Side-chain preferences of a minibinder against BoxB

The site on BoxB, a subunit of bacterial benzoyl-CoA 2,3-epoxidase, posed a problem of mixed chemistry. Its largely helical surface interleaved aromatic and aliphatic side chains with charged ones, so a binder had to cover greasy patches while accommodating the polar groups between them. No experimental measurements informed this work, and all structures and effects on binding were computed.

Target sequence: MPGEYRAPLRRLIVTQGDTEPASVEQQRHLGITCPSLYDLRNLFQINVEEGRHLWAMVYLLHAYFGRDGREEAEMLLERHSGDADKPRILGAFNEPTPDWLSYYMFTYFTDRDGKYQLAALAESGFDPLARTCQFMLTEEAHHMFVGETGICVLPNARVKS

Starting binder, three helices in 86 residues: MKKAEEFSKEMRKDLQIILDRFKDDPTEDRIEVIEEQIDEMEDKLDELLDDADDMDPEIAEGMIKMYKENLKFLKKELKKLKKKLQ

The predicted pose of the binder on its target:
């Protein structure tokens, strides 16, 4: 891979990849206040899928981006929402997620935007990234469905009140 | 890579804690939710296996392993719950 493309591509992978552990972090906090056993099934599915996406991004950084990639892969695992020293890369992921309506809204809109970023990365000339992103796109539709469905069925959803 | 594996193990511990929060819910409802998750995850594993030849071999192997470990976790929880019905 040409050297002048490695750093920009690494930064794109890191930026997209940082959203995965951020989502797992949100779900850890929200699990304590999960409204019902049936909402838990949605949380469980998304959490498992995001864990796989994180692993894939960490592997890509480790396998294809040298010492810098290995360093960034470790940082993905060390960042935390709102941390003074090691905050999440995208500012929206540093905001608190206080309730399940906020979580479903956040999930719907961030996965919608992530879909477009993954599609762009899937068209990249770096085959391992492109093939990984194509599979991840099959899972993003599920995340958007969960967000949309959660917004519609919560008792306090503004559309229903 | 070891940190990513450790993250995955901690994630499953968190999911166990969350699942245990509903220990007072009807056992049949808890079983239904876990069976649905197993079915969904098996369907996703089948999709992954169909797509695996188009992926980096190490990525495909790792993702398949993670699906299988998560299925093992769920099946273990399901077995515990079914014993409670007896």

The first mutant carried E40→Y in the binder's second helix, where the glutamate had rested against target Q45. It ranked about level with the start, which remained the running best. The tyrosine could not be placed reliably, leaving its contacts unknown.

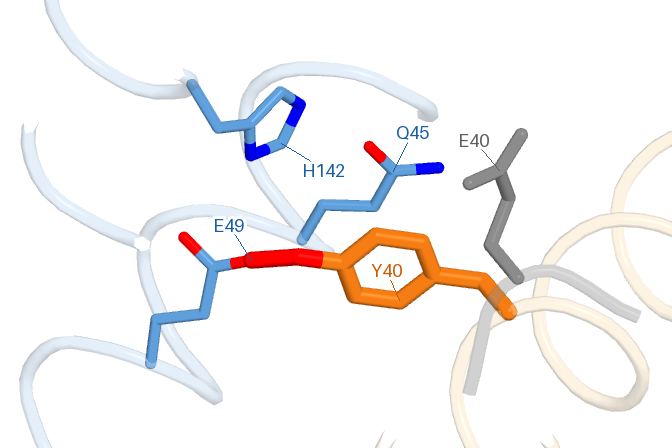
E40→Y beside target Q45, E49 and H142, with the old side chain in gray, the new one in orange and target residues in blue. Dashes in these pictures mark polar contacts in a single prediction; the text goes by what most predictions agree on, which may be fewer bonds.

In the third helix, L74→F enlarged a leucine that touched target F44. Predicted binding was essentially unchanged, and leucine stayed. The new ring reached both F44 and V48 of the target, but neighbouring binder F73 lost its own contact with F44, suggesting that packing was merely redistributed.

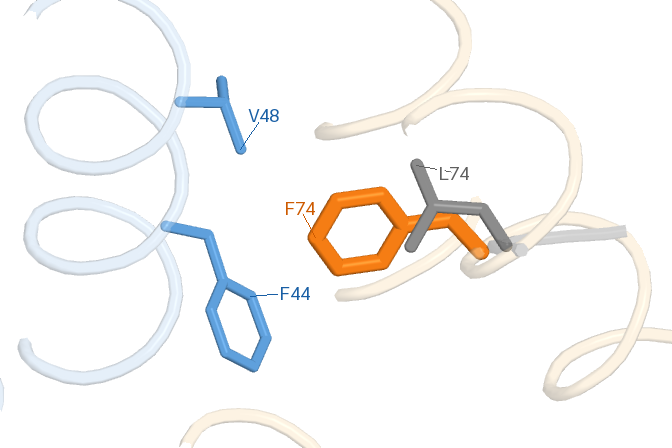
L74→F with target F44 and V48.

F7→H put a smaller, more polar ring in the first helix, where phenylalanine had lain against target P21, V24, L54 and L77. The mutant ranked alongside the start and was not adopted. The position of the histidine was uncertain, so no contacts could account for this tolerance.

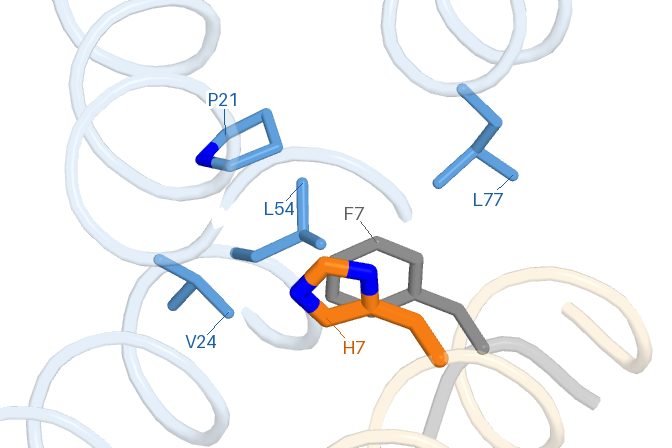
F7→H with target P21, V24, L54 and L77.

K44→Q removed the charge from a second-helix side chain that only grazed target E49, T138 and E139. This substitution was predicted to improve binding greatly, and the mutant became the running best. The glutamine lightly brushed target Q45 and H142, while binder M11 gained contact with target V48 and binder R21 parted from target T33. These modest shifts did not explain so large an effect. A neutral amide may have been cheaper to shield from water than a lysine with no firm salt bridge.

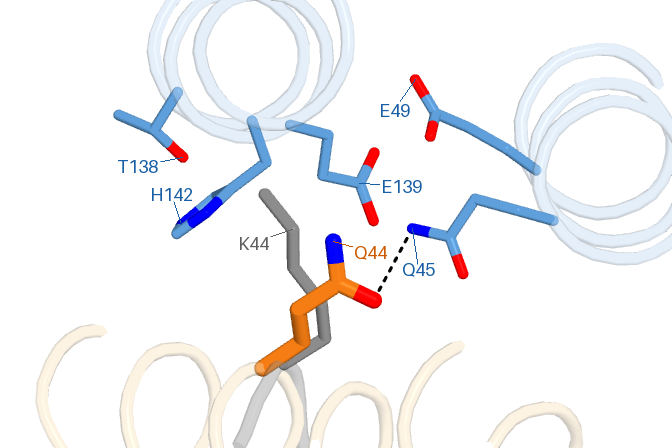
K44→Q with target Q45, E49, T138, E139 and H142.

On that background, M11→W replaced a first-helix methionine nestled among target V24, N47 and V48. The mutant ranked far lower and was dropped. Tryptophan hydrogen-bonded to target N47 and leaned on R28, but gave up both valines, and binder M1 lost contact with target W55. The rigid indole probably fitted poorly where a flexible chain had followed the nonpolar surface, at a cost the hydrogen bond could not repay.

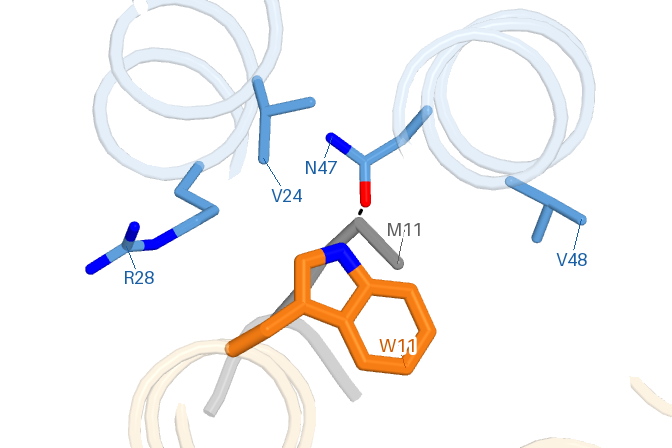
M11→W with target V24, R28, N47 and V48.

At the binder's N-terminus, M1→W changed a residue that lay across target W55, V58 and Y59. It was predicted to destabilize the complex, so methionine was retained. Tryptophan still touched target W55 and Y59 but exchanged V58 for H62. Even among these aromatic neighbours, a pliable side chain seemed to fit better than another ring.

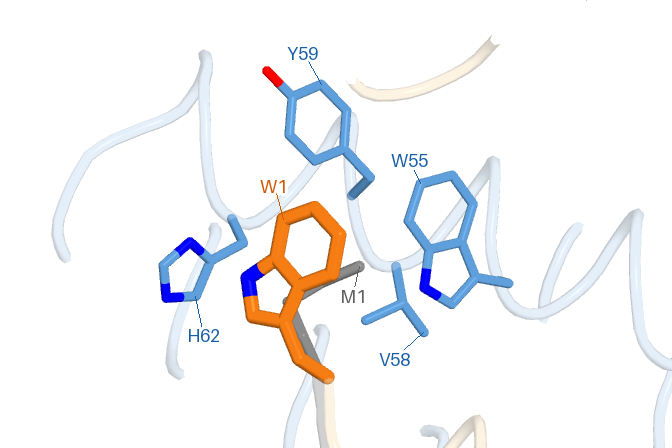
M1→W with target W55, V58, Y59 and H62.

L48→A trimmed a second-helix leucine that sat against target F135. The mutant ranked below the running best and was set aside. Alanine still reached F135, but a lone methyl group presumably covered less of the ring. A hydrogen bond from binder Q37 to target Q45 also disappeared.

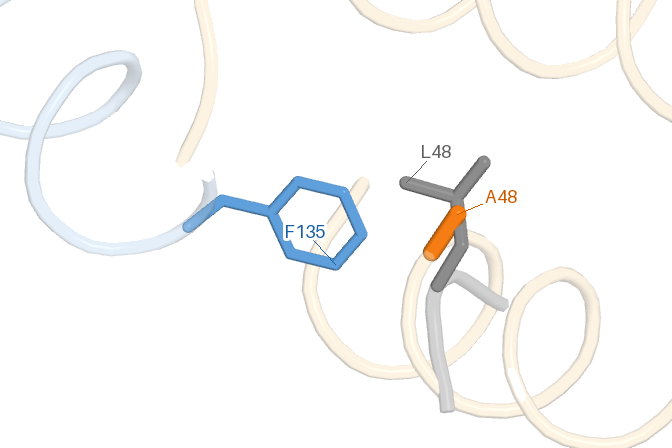
L48→A with target F135.

F7→M exchanged the binder's ring, then in contact with target P21, V24 and L54, for a flexible hydrophobic chain. The ranking hardly moved, and phenylalanine stayed. Methionine met the same three target residues, which suggested that this patch could be covered without an aromatic group.

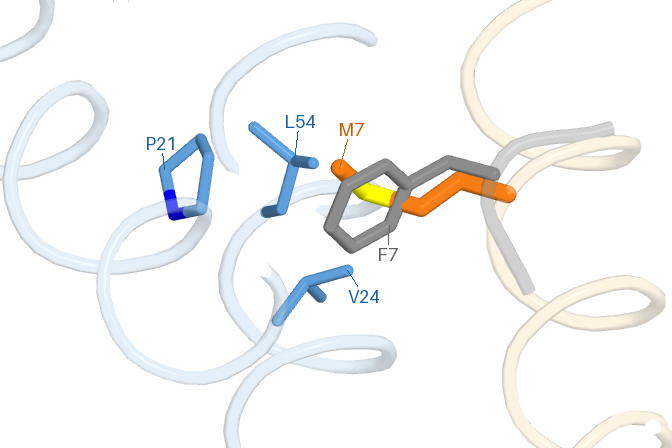
F7→M with target P21, V24 and L54.

In the third helix, Y67→R replaced a tyrosine that lay along target R52 and hydrogen-bonded to both R52 and E139. The substitution was predicted to impair binding severely and was rejected. No dependable conformation emerged for the arginine. The likely cost was the loss of a ring and a hydroxyl able to partner both a basic and an acidic residue, perhaps compounded by repulsion from target R52.

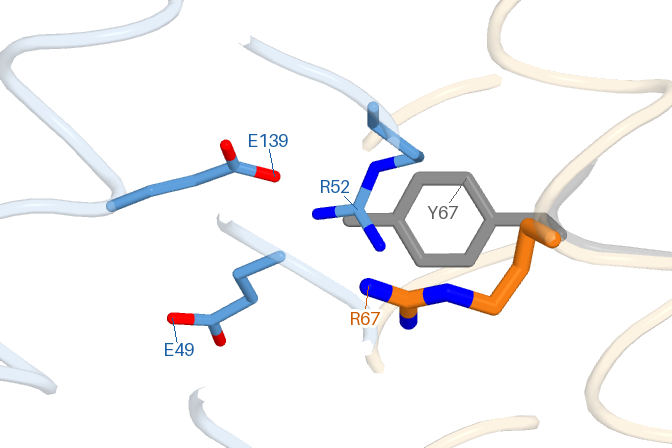
Y67→R with target E49, R52 and E139.

I59→V took one carbon from a third-helix isoleucine surrounded by target W55, Y59, L60 and T132. A less stable complex was predicted, and isoleucine was kept. Valine held on to target Y59 and T132 but no longer reached W55 or L60, and binder M55 came away from target F135. The shorter branch apparently left this hydrophobic cluster underfilled.

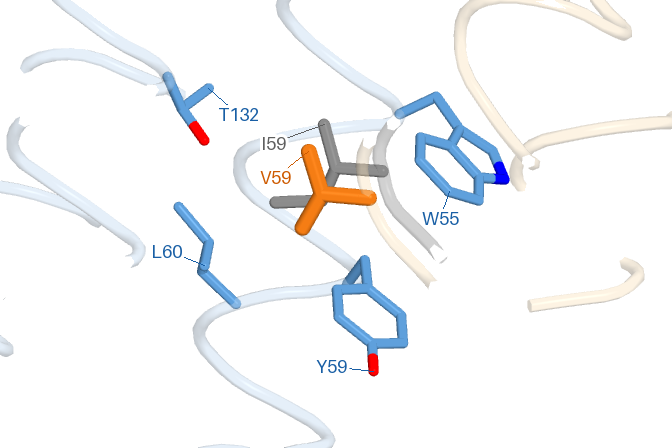
I59→V with target W55, Y59, L60 and T132.

D51→K reversed a charge late in the second helix, where aspartate had pressed against target F135. The mutant ranked higher and became the running best, with K44→Q still in place. Lysine only skimmed target F135 and T138, while new contacts formed from binder E47 to target F135, binder F7 to target G51 and binder I18 to target C34, and others lapsed. The lysine made no salt bridge to the target, so the benefit may have come from taking a carboxylate off an aromatic surface or easing repulsion within this acidic stretch of the binder.

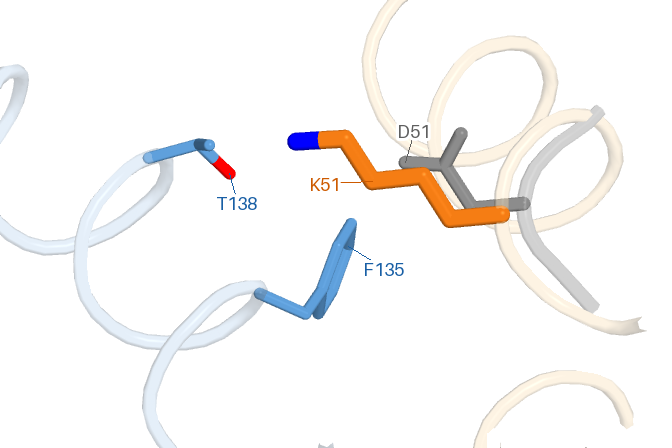
D51→K with target F135 and T138.

N70→D added a negative charge to the third helix, at an asparagine that touched target V48. It was predicted to stabilize the complex and joined the two substitutions already in the running best. Aspartate preserved the V48 contact and formed a salt bridge with target R52. Because the shape scarcely changed, that charge pairing was the most plausible cause.

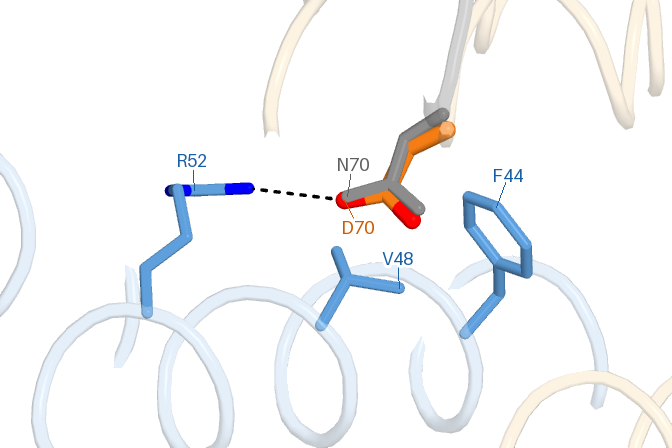
N70→D with target F44, V48 and R52.

Back in the first helix, L15→M lengthened a side chain that met target F44. Predicted binding stayed much the same, and the substitution was not carried forward. Methionine touched target L43 as well as F44, but the added reach may have been offset by the cost of ordering a more flexible chain.

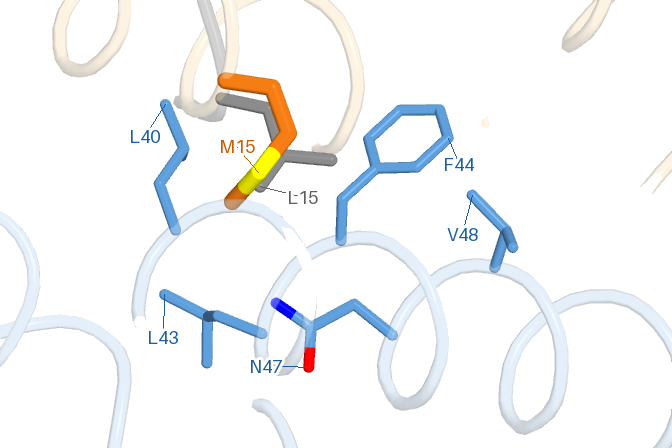
L15→M with target L40, L43, F44, N47 and V48.

E32→I made a second-helix position hydrophobic where glutamate had only glancing contact with target Y38. The mutant ranked on a par with the running best and did not replace it. Isoleucine found no lasting contact with the target, so it probably had little surface to bury.

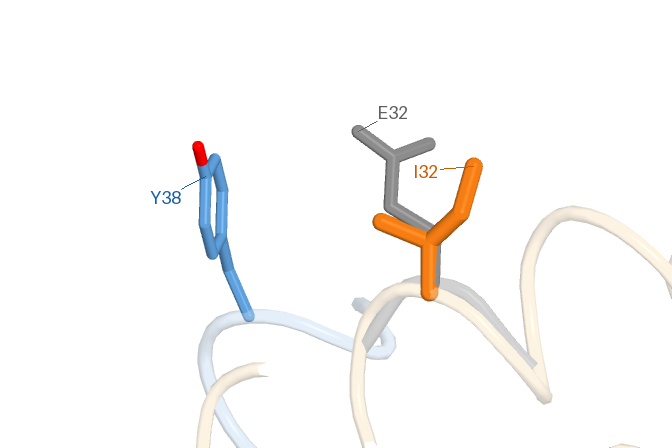
E32→I with target Y38.

F7→Y added a hydroxyl to the binder ring that covered target P21, V24 and L54. This was predicted to impair binding, and phenylalanine remained. Tyrosine hydrogen-bonded to target E25 but left V24, and binder A4, M11 and F22 lost contact with target V58, V48 and L40, respectively. Since histidine and methionine had been tolerated on earlier backgrounds, polarity alone was an unlikely cause. The longer, rigid side chain may instead have nudged the first helix out of position.

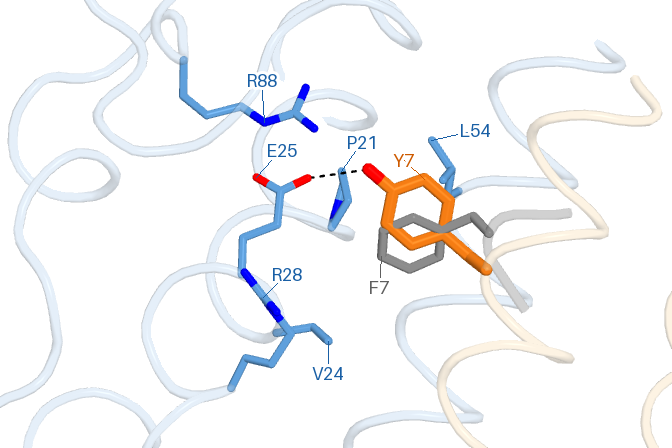
F7→Y with target P21, V24, E25, R28, L54 and R88.

The best design overall combined K44→Q, D51→K and N70→D, and ranked far higher than the start. Its interface was predicted with confidence, and in that model binder Q44 hydrogen-bonded to target E49.

Final binder sequence: MKKAEEFSKEMRKDLQIILDRFKDDPTEDRIEVIEEQIDEMEDQLDELLDKADDMDPEIAEGMIKMYKEDLKFLKKELKKLKKKLQ

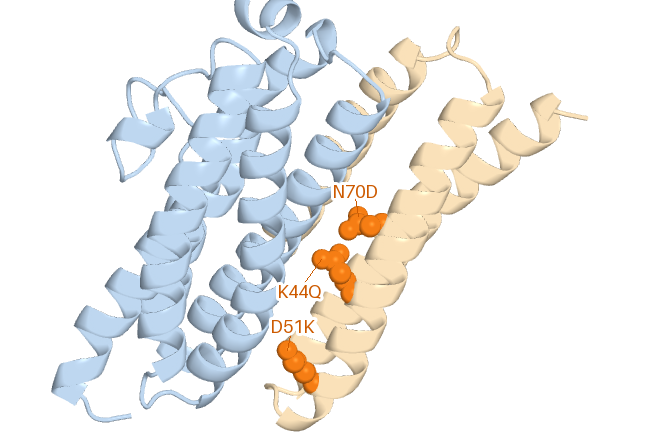
The whole final complex, with the target in pale blue, the binder in pale orange and the side chains that differ from the start as orange spheres.

Against this target, the predictions favored closely fitted, non-aromatic hydrophobic side chains at several binder positions: M1 and I59 around target W55 and Y59, M11 at target N47 and V48, and L48 on target F135. Around target R52 they favored specific polar partners, with binder Y67 bridging to target E139 and binder D70 supplying a countercharge. Glutamine was preferred to lysine at binder position 44, and lysine to aspartate at 51, although the reasons were less clear. Binder position 7 accepted phenylalanine, methionine or histidine, and the substitutions tried at 15, 32, 40 and 74 offered no clear gain. The predictions argued against tryptophan at 1 or 11, tyrosine at 7, arginine at 67, and shortening the side chains at 48 or 59.